User: A phenylalanine sits on a strand beside a leucine and a valine, with charged residues and histidines nearby, in a collagenase-like protease from a Bacteroidales bacterium. What does this site want from a nanobody?

Target: MFNRGFWDGYYLGRRLGEWSQRHSSSATKRKEFIGIATNYFSNLEVGEFVVQTGEINIGDEIIIMGPTTGVLETCITEIHNNHGKAEKAVKGEVFAVRVPDKIRRNDKLYKLVLNT

Starting nanobody: QVQLVESGGGSVQAGGSLRLSCVASGDTASIKVMGWFRQAPGKEREGVAALVVFDGRPYYADSVKGRFTVSLDNAKNTVYLQMNSLKPEDTALYYCAARNSYEGGWYELGEYDYWGQGTQVTVSA

Structure prediction before any mutation:
């Protein structure tokens, strides 16, 4: 039996509703707004995003949020921009990530960063 | 534009193996999905395998799962199809295909923008 809340008991970038105190990264991390969803392709489970501020790097933990979508979490394992495979995506660049559930245009993209 | 060139076809006995290669050239940075299709005489072209370029995620037709493996070498712009445990019903002209879109399913011919000339695979009983 486990408590209700968001953590990485997860489905391919999705946390179901647990923000427990055992989620140690949320105790020391904050959301940094990065950009928005620009497309979703349900058959291949691909979400596309544009970076509006900051940057996204391989290994970053991200959160996708929207009024219909709810909250989806995943980790960046590959980044492809319009020049091919890349180590990061910066302001103005589009990148893709696997998203197993439907998202909507203009859903917000955040990364989790350490508090400083 | 993208050019696709297949190689590696040939004749083999049932139970044998072949590895197909497809080299992409031109505007390869725009490619989002690469796949393999095949067409046997008198039949419609059908999807065999594909992968999503950015994370390497593969898809397979049920008839080839566990026997065929699709892979990508990004440094060489080359997609491979390793075909093991070949059967006579795998005999076909095999085509490499690429597309600039994530729309539709991996197997949908109409979603692919670029096609190779094909390489023949013949499997004897």
């Amino acid at each position: 039996m486990f408590n209700r809340g968001f953590w990485d008991g997860y489905y391919l970038g999705r946390r179901l509703g647990e923000w427990s105190q055992r989620h140690s990264s949320s105790a020391t991390k904050r959301k940094e707004f990065i950009g928005i969803a620009t497309n979703y392709f349900s058959n291949l489970e691909v979400g596309e995003f544009v970076v509006q501020t900051g940057e996204i790097n391989i290994g970053d933990e991200i959160i996708i949020m929207g009024p219909t979508t709810g909250v989806l979490e995943t980790c960046i394992t590959e980044i492809h921009n319009n020049h091919g495979k890349a180590e990061k995506a910066v302001k103005g660049e589009v990148f893709a990530v696997r998203v197993p559930d439907k998202i909507r245009r203009n859903d917000k993209l955040y990364k989790l960063v350490l508090n400083t | 534009q993208v050019q696709l060139v297949e190689s590696g076809g040939g004749s083999v006995q049932a139970g044998g193996s072949l590895r197909l290669s497809c080299v992409a050239s031109g505007d390869t940075a725009s490619i989002k999905v690469m796949g393999w299709f095949r067409q046997a005489p008198g039949k419609e072209r059908e999807g065999v395998a594909a992968l999503v370029v950015f994370d390497g995620r593969p898809y397979y037709a049920d008839s080839v799962k566990g026997r065929f493996t699709v892979s990508l070498d990004n440094a060489k712009n080359t997609v491979y199809l390793q075909m093991n445990s070949l059967k006579p019903e795998d005999t076909a002209l095999y085509y490499c295909a690429a597309r600039n879109s994530y729309e539709g399913g991996w197997y949908e011919l109409g979603e692919y923008d670029y096609w190779g000339q094909g390489t023949q695979v013949t499997v004897s009983a």

Reply: The structures and binding effects discussed here are all computed, not measured. Each candidate is compared with the parent sequence, meaning the best design so far. Numbering is sequential along each chain, with no antibody scheme.

User: The binder's Phe54, in CDR2, lies against target Val46, His80, Ala96, Val97 and Arg98. In CDR3, Tyr102 meets target Phe41, Leu44, Val46, Glu48 and Ala96, while Gly105 grazes Asn43. What about Phe54→Leu, Tyr102→Gln and Gly105→Pro?

Reply: This candidate comes out far behind in the prediction, with no reliable placement on the target. Removing two rings from largely hydrophobic surfaces is a plausible cause, though proline could also distort CDR3.

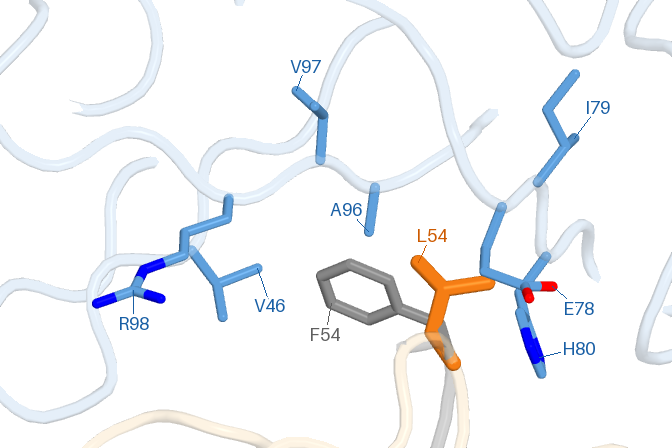
Phe54→Leu is overlaid on the parent's pose near target Val46, His80 and Val97, with the old side chain gray, the new one orange and target residues blue. Throughout, dashed lines are the polar contacts of just the one model drawn; only those that persist from model to model count as bonds in the text.

User: Tyr59, in the binder's CDR2, rests on target Leu44. How does Tyr59→Ile fare alongside Tyr102→Gly?

Reply: The pair is expected to hurt badly, and the binding geometry becomes uncertain. Glycine leaves no side chain to cover the target's Phe41 patch, although either change could contribute.

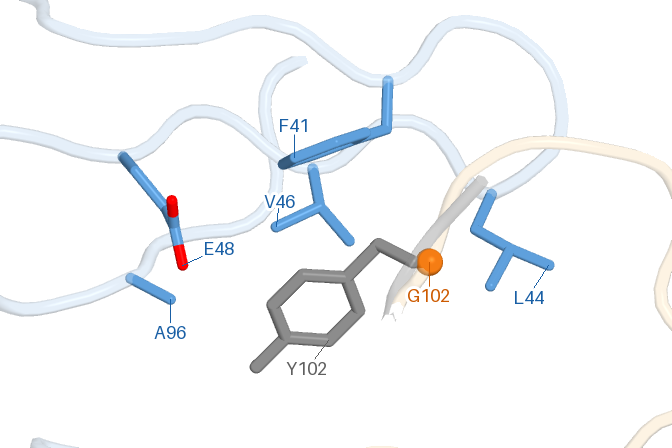
Tyr102→Gly is superimposed on the parent's pose beside target Phe41, Leu44 and Val46.

User: Binder Ala29, in CDR1, touches target His83, and Glu103, in CDR3, leans on target Phe41. What of Ala29→Gly, Phe54→Thr and Glu103→Leu?

Reply: By the model, this candidate is much less likely to bind. No trustworthy complex emerges. Threonine may be too small and polar to replace the ring, but its effect isn't isolated.

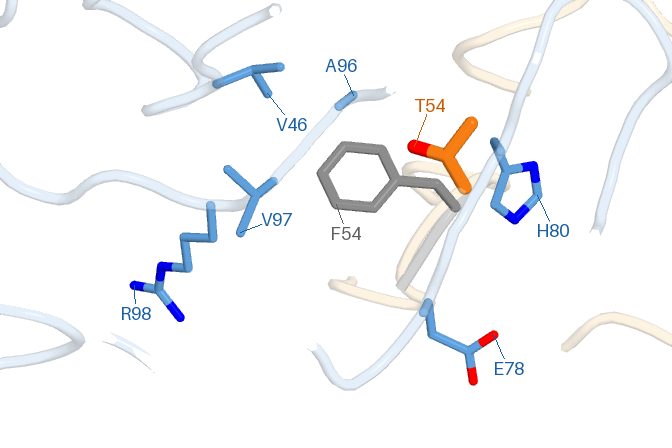
Phe54→Thr is laid onto the parent's pose among target Val46, His80 and Arg98.

User: Val53, in the binder's CDR2, just brushes target His80. Suppose Val53→Phe joins Tyr102→Val and Glu103→Tyr?

Reply: That is predicted to be very harmful, leaving no dependable pose. Valine probably lacks tyrosine's reach, and new rings elsewhere apparently don't compensate.

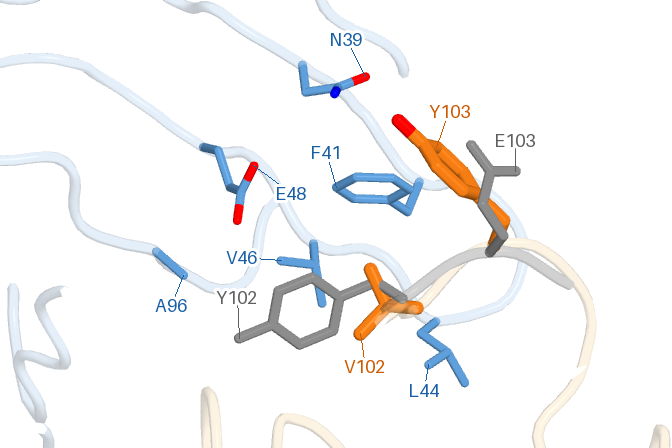
Tyr102→Val and Glu103→Tyr are overlaid on the parent's pose near target Asn39, Phe41 and Leu44.

User: Binder Ile31 in CDR1 and Glu111 in CDR3 have no consistent target contact. What happens with Ile31→Met, Tyr102→Phe and Glu111→Arg?

Reply: The candidate comes out ahead in the prediction, so all three changes enter the parent sequence. Phe102 keeps target Phe41, Leu44, Val46 and Ala96, trading Glu48 for His80. Binder Lys32 now rests on that histidine, Met31 grazes it, and Arg111 stays clear of the target. A ring without a hydroxyl may suit this greasy patch better, but no single change can take the credit.

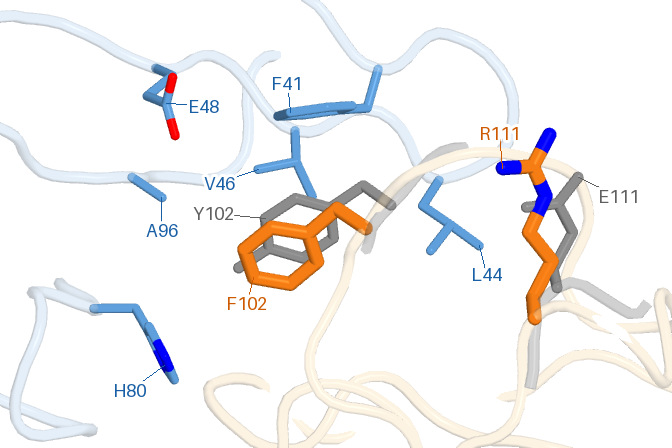
Tyr102→Phe and Glu111→Arg are shown with target Phe41, Leu44, Val46 and His80.

User: Binder Arg57, in CDR2, hydrogen-bonds to the target's Leu44 backbone and lies against Arg98, despite their like charges. Binder Tyr59 also touches Leu44, as does CDR1's Val33, faintly. What about Val33→Ile, Arg57→Val and Tyr59→Glu?

Reply: This is expected to be a much weaker binder, with no convincing placement. Valine cannot make arginine's hydrogen bond, and glutamate is probably a poor neighbor for leucine.

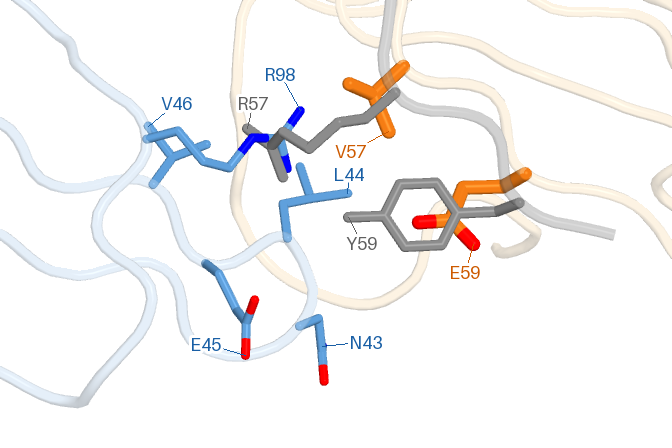
Arg57→Val and Tyr59→Glu appear with target Leu44, Glu45 and Arg98.

User: Binder Val53 now makes no lasting contact. What if Val53→Glu accompanies Arg57→Trp?

Reply: Together they are predicted to be very harmful, and the model cannot place the nanobody confidently. Tryptophan may fit poorly between target Leu44 and Arg98, though the added charge could matter too.

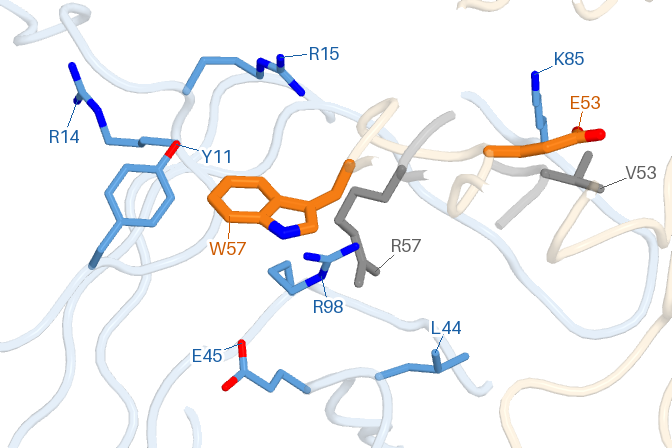
Arg57→Trp and Val53→Glu are drawn with target residues including Leu44, Glu45, Lys85 and Arg98.

User: And Glu103→Pro alone, where the binder meets target Phe41?

Reply: It falls far behind in the prediction, without a reliable pose. Proline restricts the backbone and removes its amide hydrogen, which might displace the neighboring Phe102 in the binder.

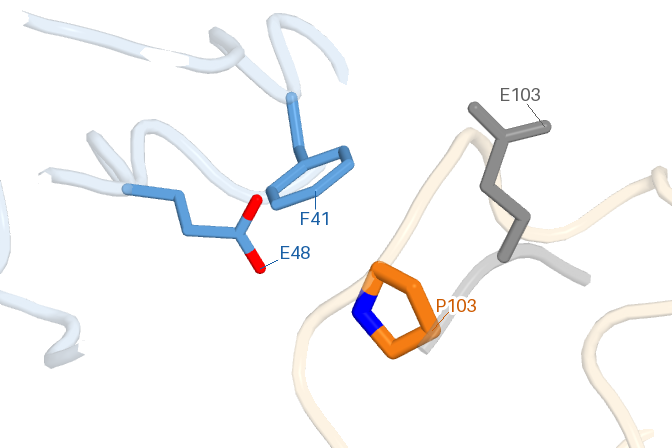
Glu103→Pro is shown with target Phe41 and Glu48.

User: How about Gly105→Asn, where the binder skims target Asn43?

Reply: It is predicted to be harmless but no improvement, so the parent sequence keeps glycine. Asn105 settles against Asn43, while binder Lys32 and Phe102 lose their packing on target His80. The gain and losses may cancel.

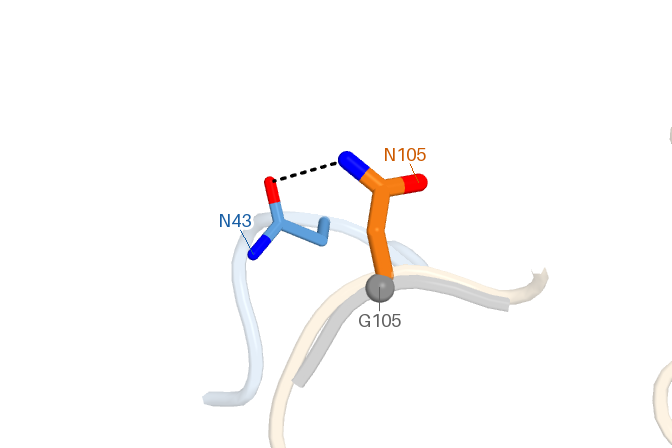
Gly105→Asn appears beside target Asn43.

User: Binder Arg57 still spans target Leu44 and Arg98, and Phe102 covers the target's Phe41 patch. What do Arg57→Lys and Phe102→Ile do?

Reply: They make binding much less likely, by the model, and no credible arrangement appears. Isoleucine is hydrophobic but lacks a broad, flat face. That may be the problem, though lysine's share is unknown.

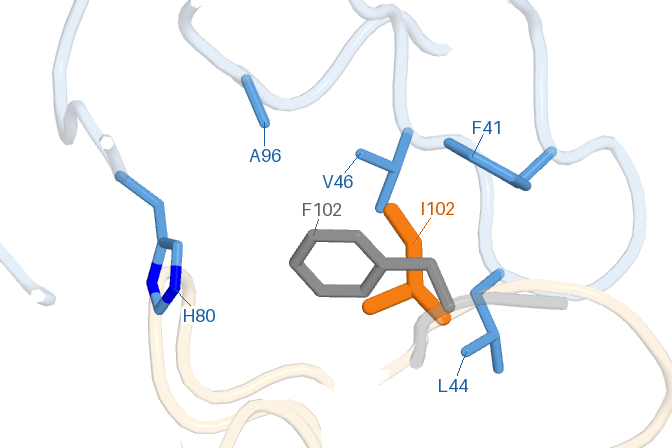
Phe102→Ile is superimposed on the parent's pose near target Phe41, Val46 and His80.

User: What about Phe102→Met by itself, on that same patch?

Reply: It is expected to hurt greatly, again leaving the pose unresolved. With the position isolated, this suggests that a flexible hydrophobic chain cannot stand in for the aromatic ring.

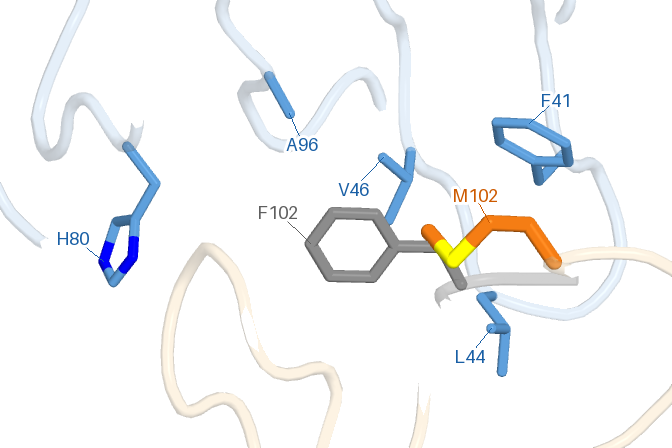
Phe102→Met is drawn with target Phe41, Leu44, Val46, His80 and Ala96.

User: Lys32, in the binder's CDR1, rests on target His80. How does Lys32→Thr compare?

Reply: The change is predicted to be helpful and joins the parent sequence. Thr32 only brushes His80, but binder Ala29 picks up packing on target His83, and binder Phe54 gains target Ile79 while losing Val46. A shorter, uncharged side chain perhaps lets the loops settle more comfortably.

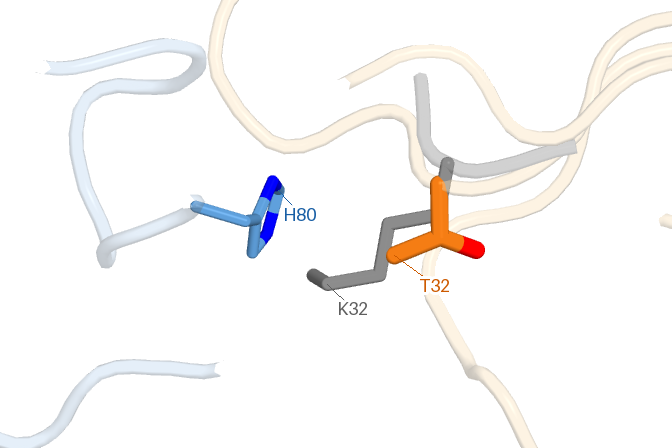
Lys32→Thr is shown next to target His80.

User: Besides touching His83, binder Ala29 shares a backbone hydrogen bond with target Gly84. CDR2's Asp55 lies against target Glu78, and Arg57 keeps its contacts. What of Ala29→Gln, Asp55→Thr and Arg57→Lys?

Reply: This candidate is expected to be a far weaker binder. Gln29 retains His83 but loses the Gly84 bond, and Thr55 scarcely reaches target Glu78 and Arg98. Lys57 loses the bond to target Leu44 and the packing on Arg98, yet stays near that positive charge. Binder Val52 gains contact with Leu44, and Phe54 with target Val46 and Ala96, but the lost polar interactions seem to outweigh this.

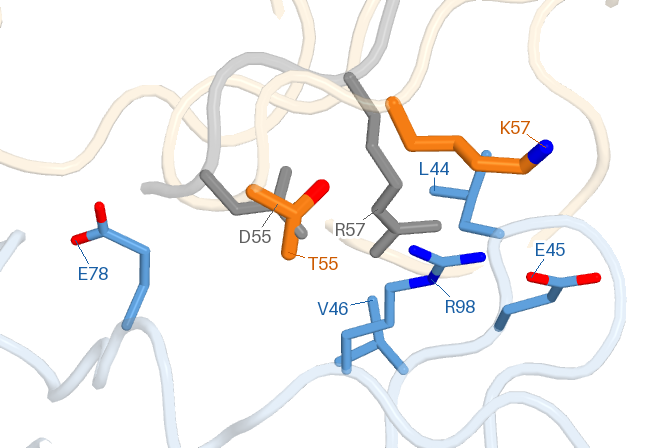
Arg57→Lys and Asp55→Thr appear among target Leu44, Glu45, Glu78 and Arg98.

User: What does Ala29→Ser do alone, beside target His83 and Gly84?

Reply: It comes out about level in the prediction and isn't carried forward. Ser29 keeps the Gly84 backbone bond without packing on His83, which suggests that packing is dispensable.

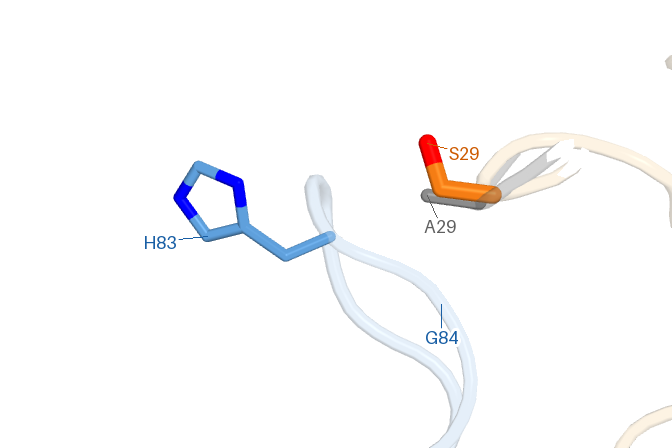
Ala29→Ser is drawn with target His83 and Gly84.

User: Tyr107, in the binder's CDR3, has no regular target partner, while Arg57 still engages target Leu44 and Arg98. What about Arg57→Lys with Tyr107→Asp?

Reply: This pair is expected to help, and both changes are kept. Lys57 gives up the Leu44 bond but forms a salt bridge with target Glu45, still lying against Arg98. Binder Asp55 gains a salt bridge to Arg98, while Val52 meets target Leu44 and Phe54 regains target Val46.

Those charge pairs may offset the repulsion between Lys57 and Arg98. Lysine also appears in two candidates that fall far behind, so its value probably depends on the surrounding residues. Asp107 has no steady partner, and contacts don't explain any part it plays.

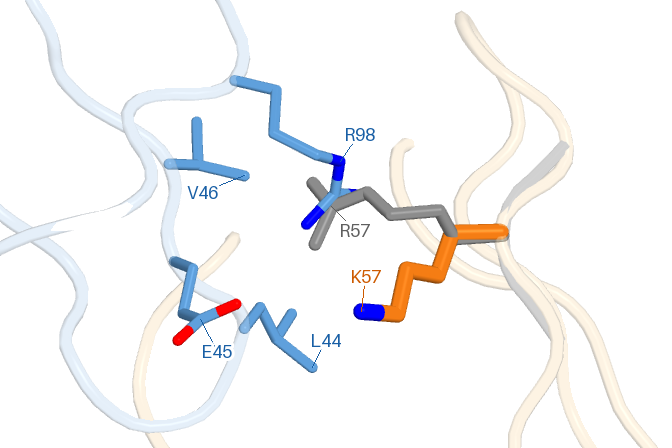
Arg57→Lys is shown with target Leu44, Glu45, Val46 and Arg98.

User: Which design is best overall?

Reply: That latest candidate, which is far ahead of the start in the prediction and has a confidently modelled interface. It carries Ile31→Met, Lys32→Thr, Arg57→Lys, Tyr102→Phe, Tyr107→Asp and Glu111→Arg.

Final nanobody: QVQLVESGGGSVQAGGSLRLSCVASGDTASMTVMGWFRQAPGKEREGVAALVVFDGKPYYADSVKGRFTVSLDNAKNTVYLQMNSLKPEDTALYYCAARNSFEGGWDELGRYDYWGQGTQVTVSA

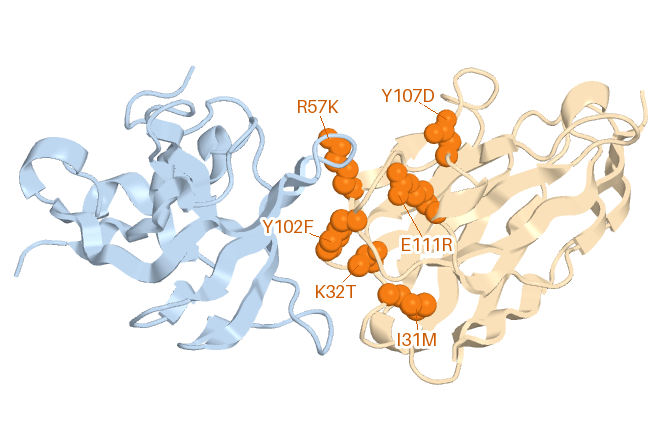
The whole final complex shows the target in pale blue and the binder in pale orange, with side chains that differ from the start as orange spheres.

User: So what does this target want from a binder?

Reply: The predictions favor two aromatic anchors. Binder Phe102 covers target Phe41, Leu44, Val46, His80 and Ala96, and every candidate without a ring there falls far behind. Binder Phe54 spans target Val46, Glu78, Ile79, His80 and Val97, though the case for its ring is less direct because it never changes alone.

Around these, the model favors complementary charges, with binder Asp55 facing target Arg98 and binder Lys57 facing target Glu45. Target Leu44 is covered by binder Val52 and Tyr59, the latter also hydrogen-bonding to its backbone. In CDR1, threonine is preferred to lysine at 32, and a small alanine or serine at 29 preserves the backbone bond to target Gly84.

The predictions argue against proline at binder position 103 and against giving up either anchor ring, even for another hydrophobic side chain. More tentatively, they disfavor leaving a positive charge beside target Arg98 without a hydrogen bond or salt bridge to compensate.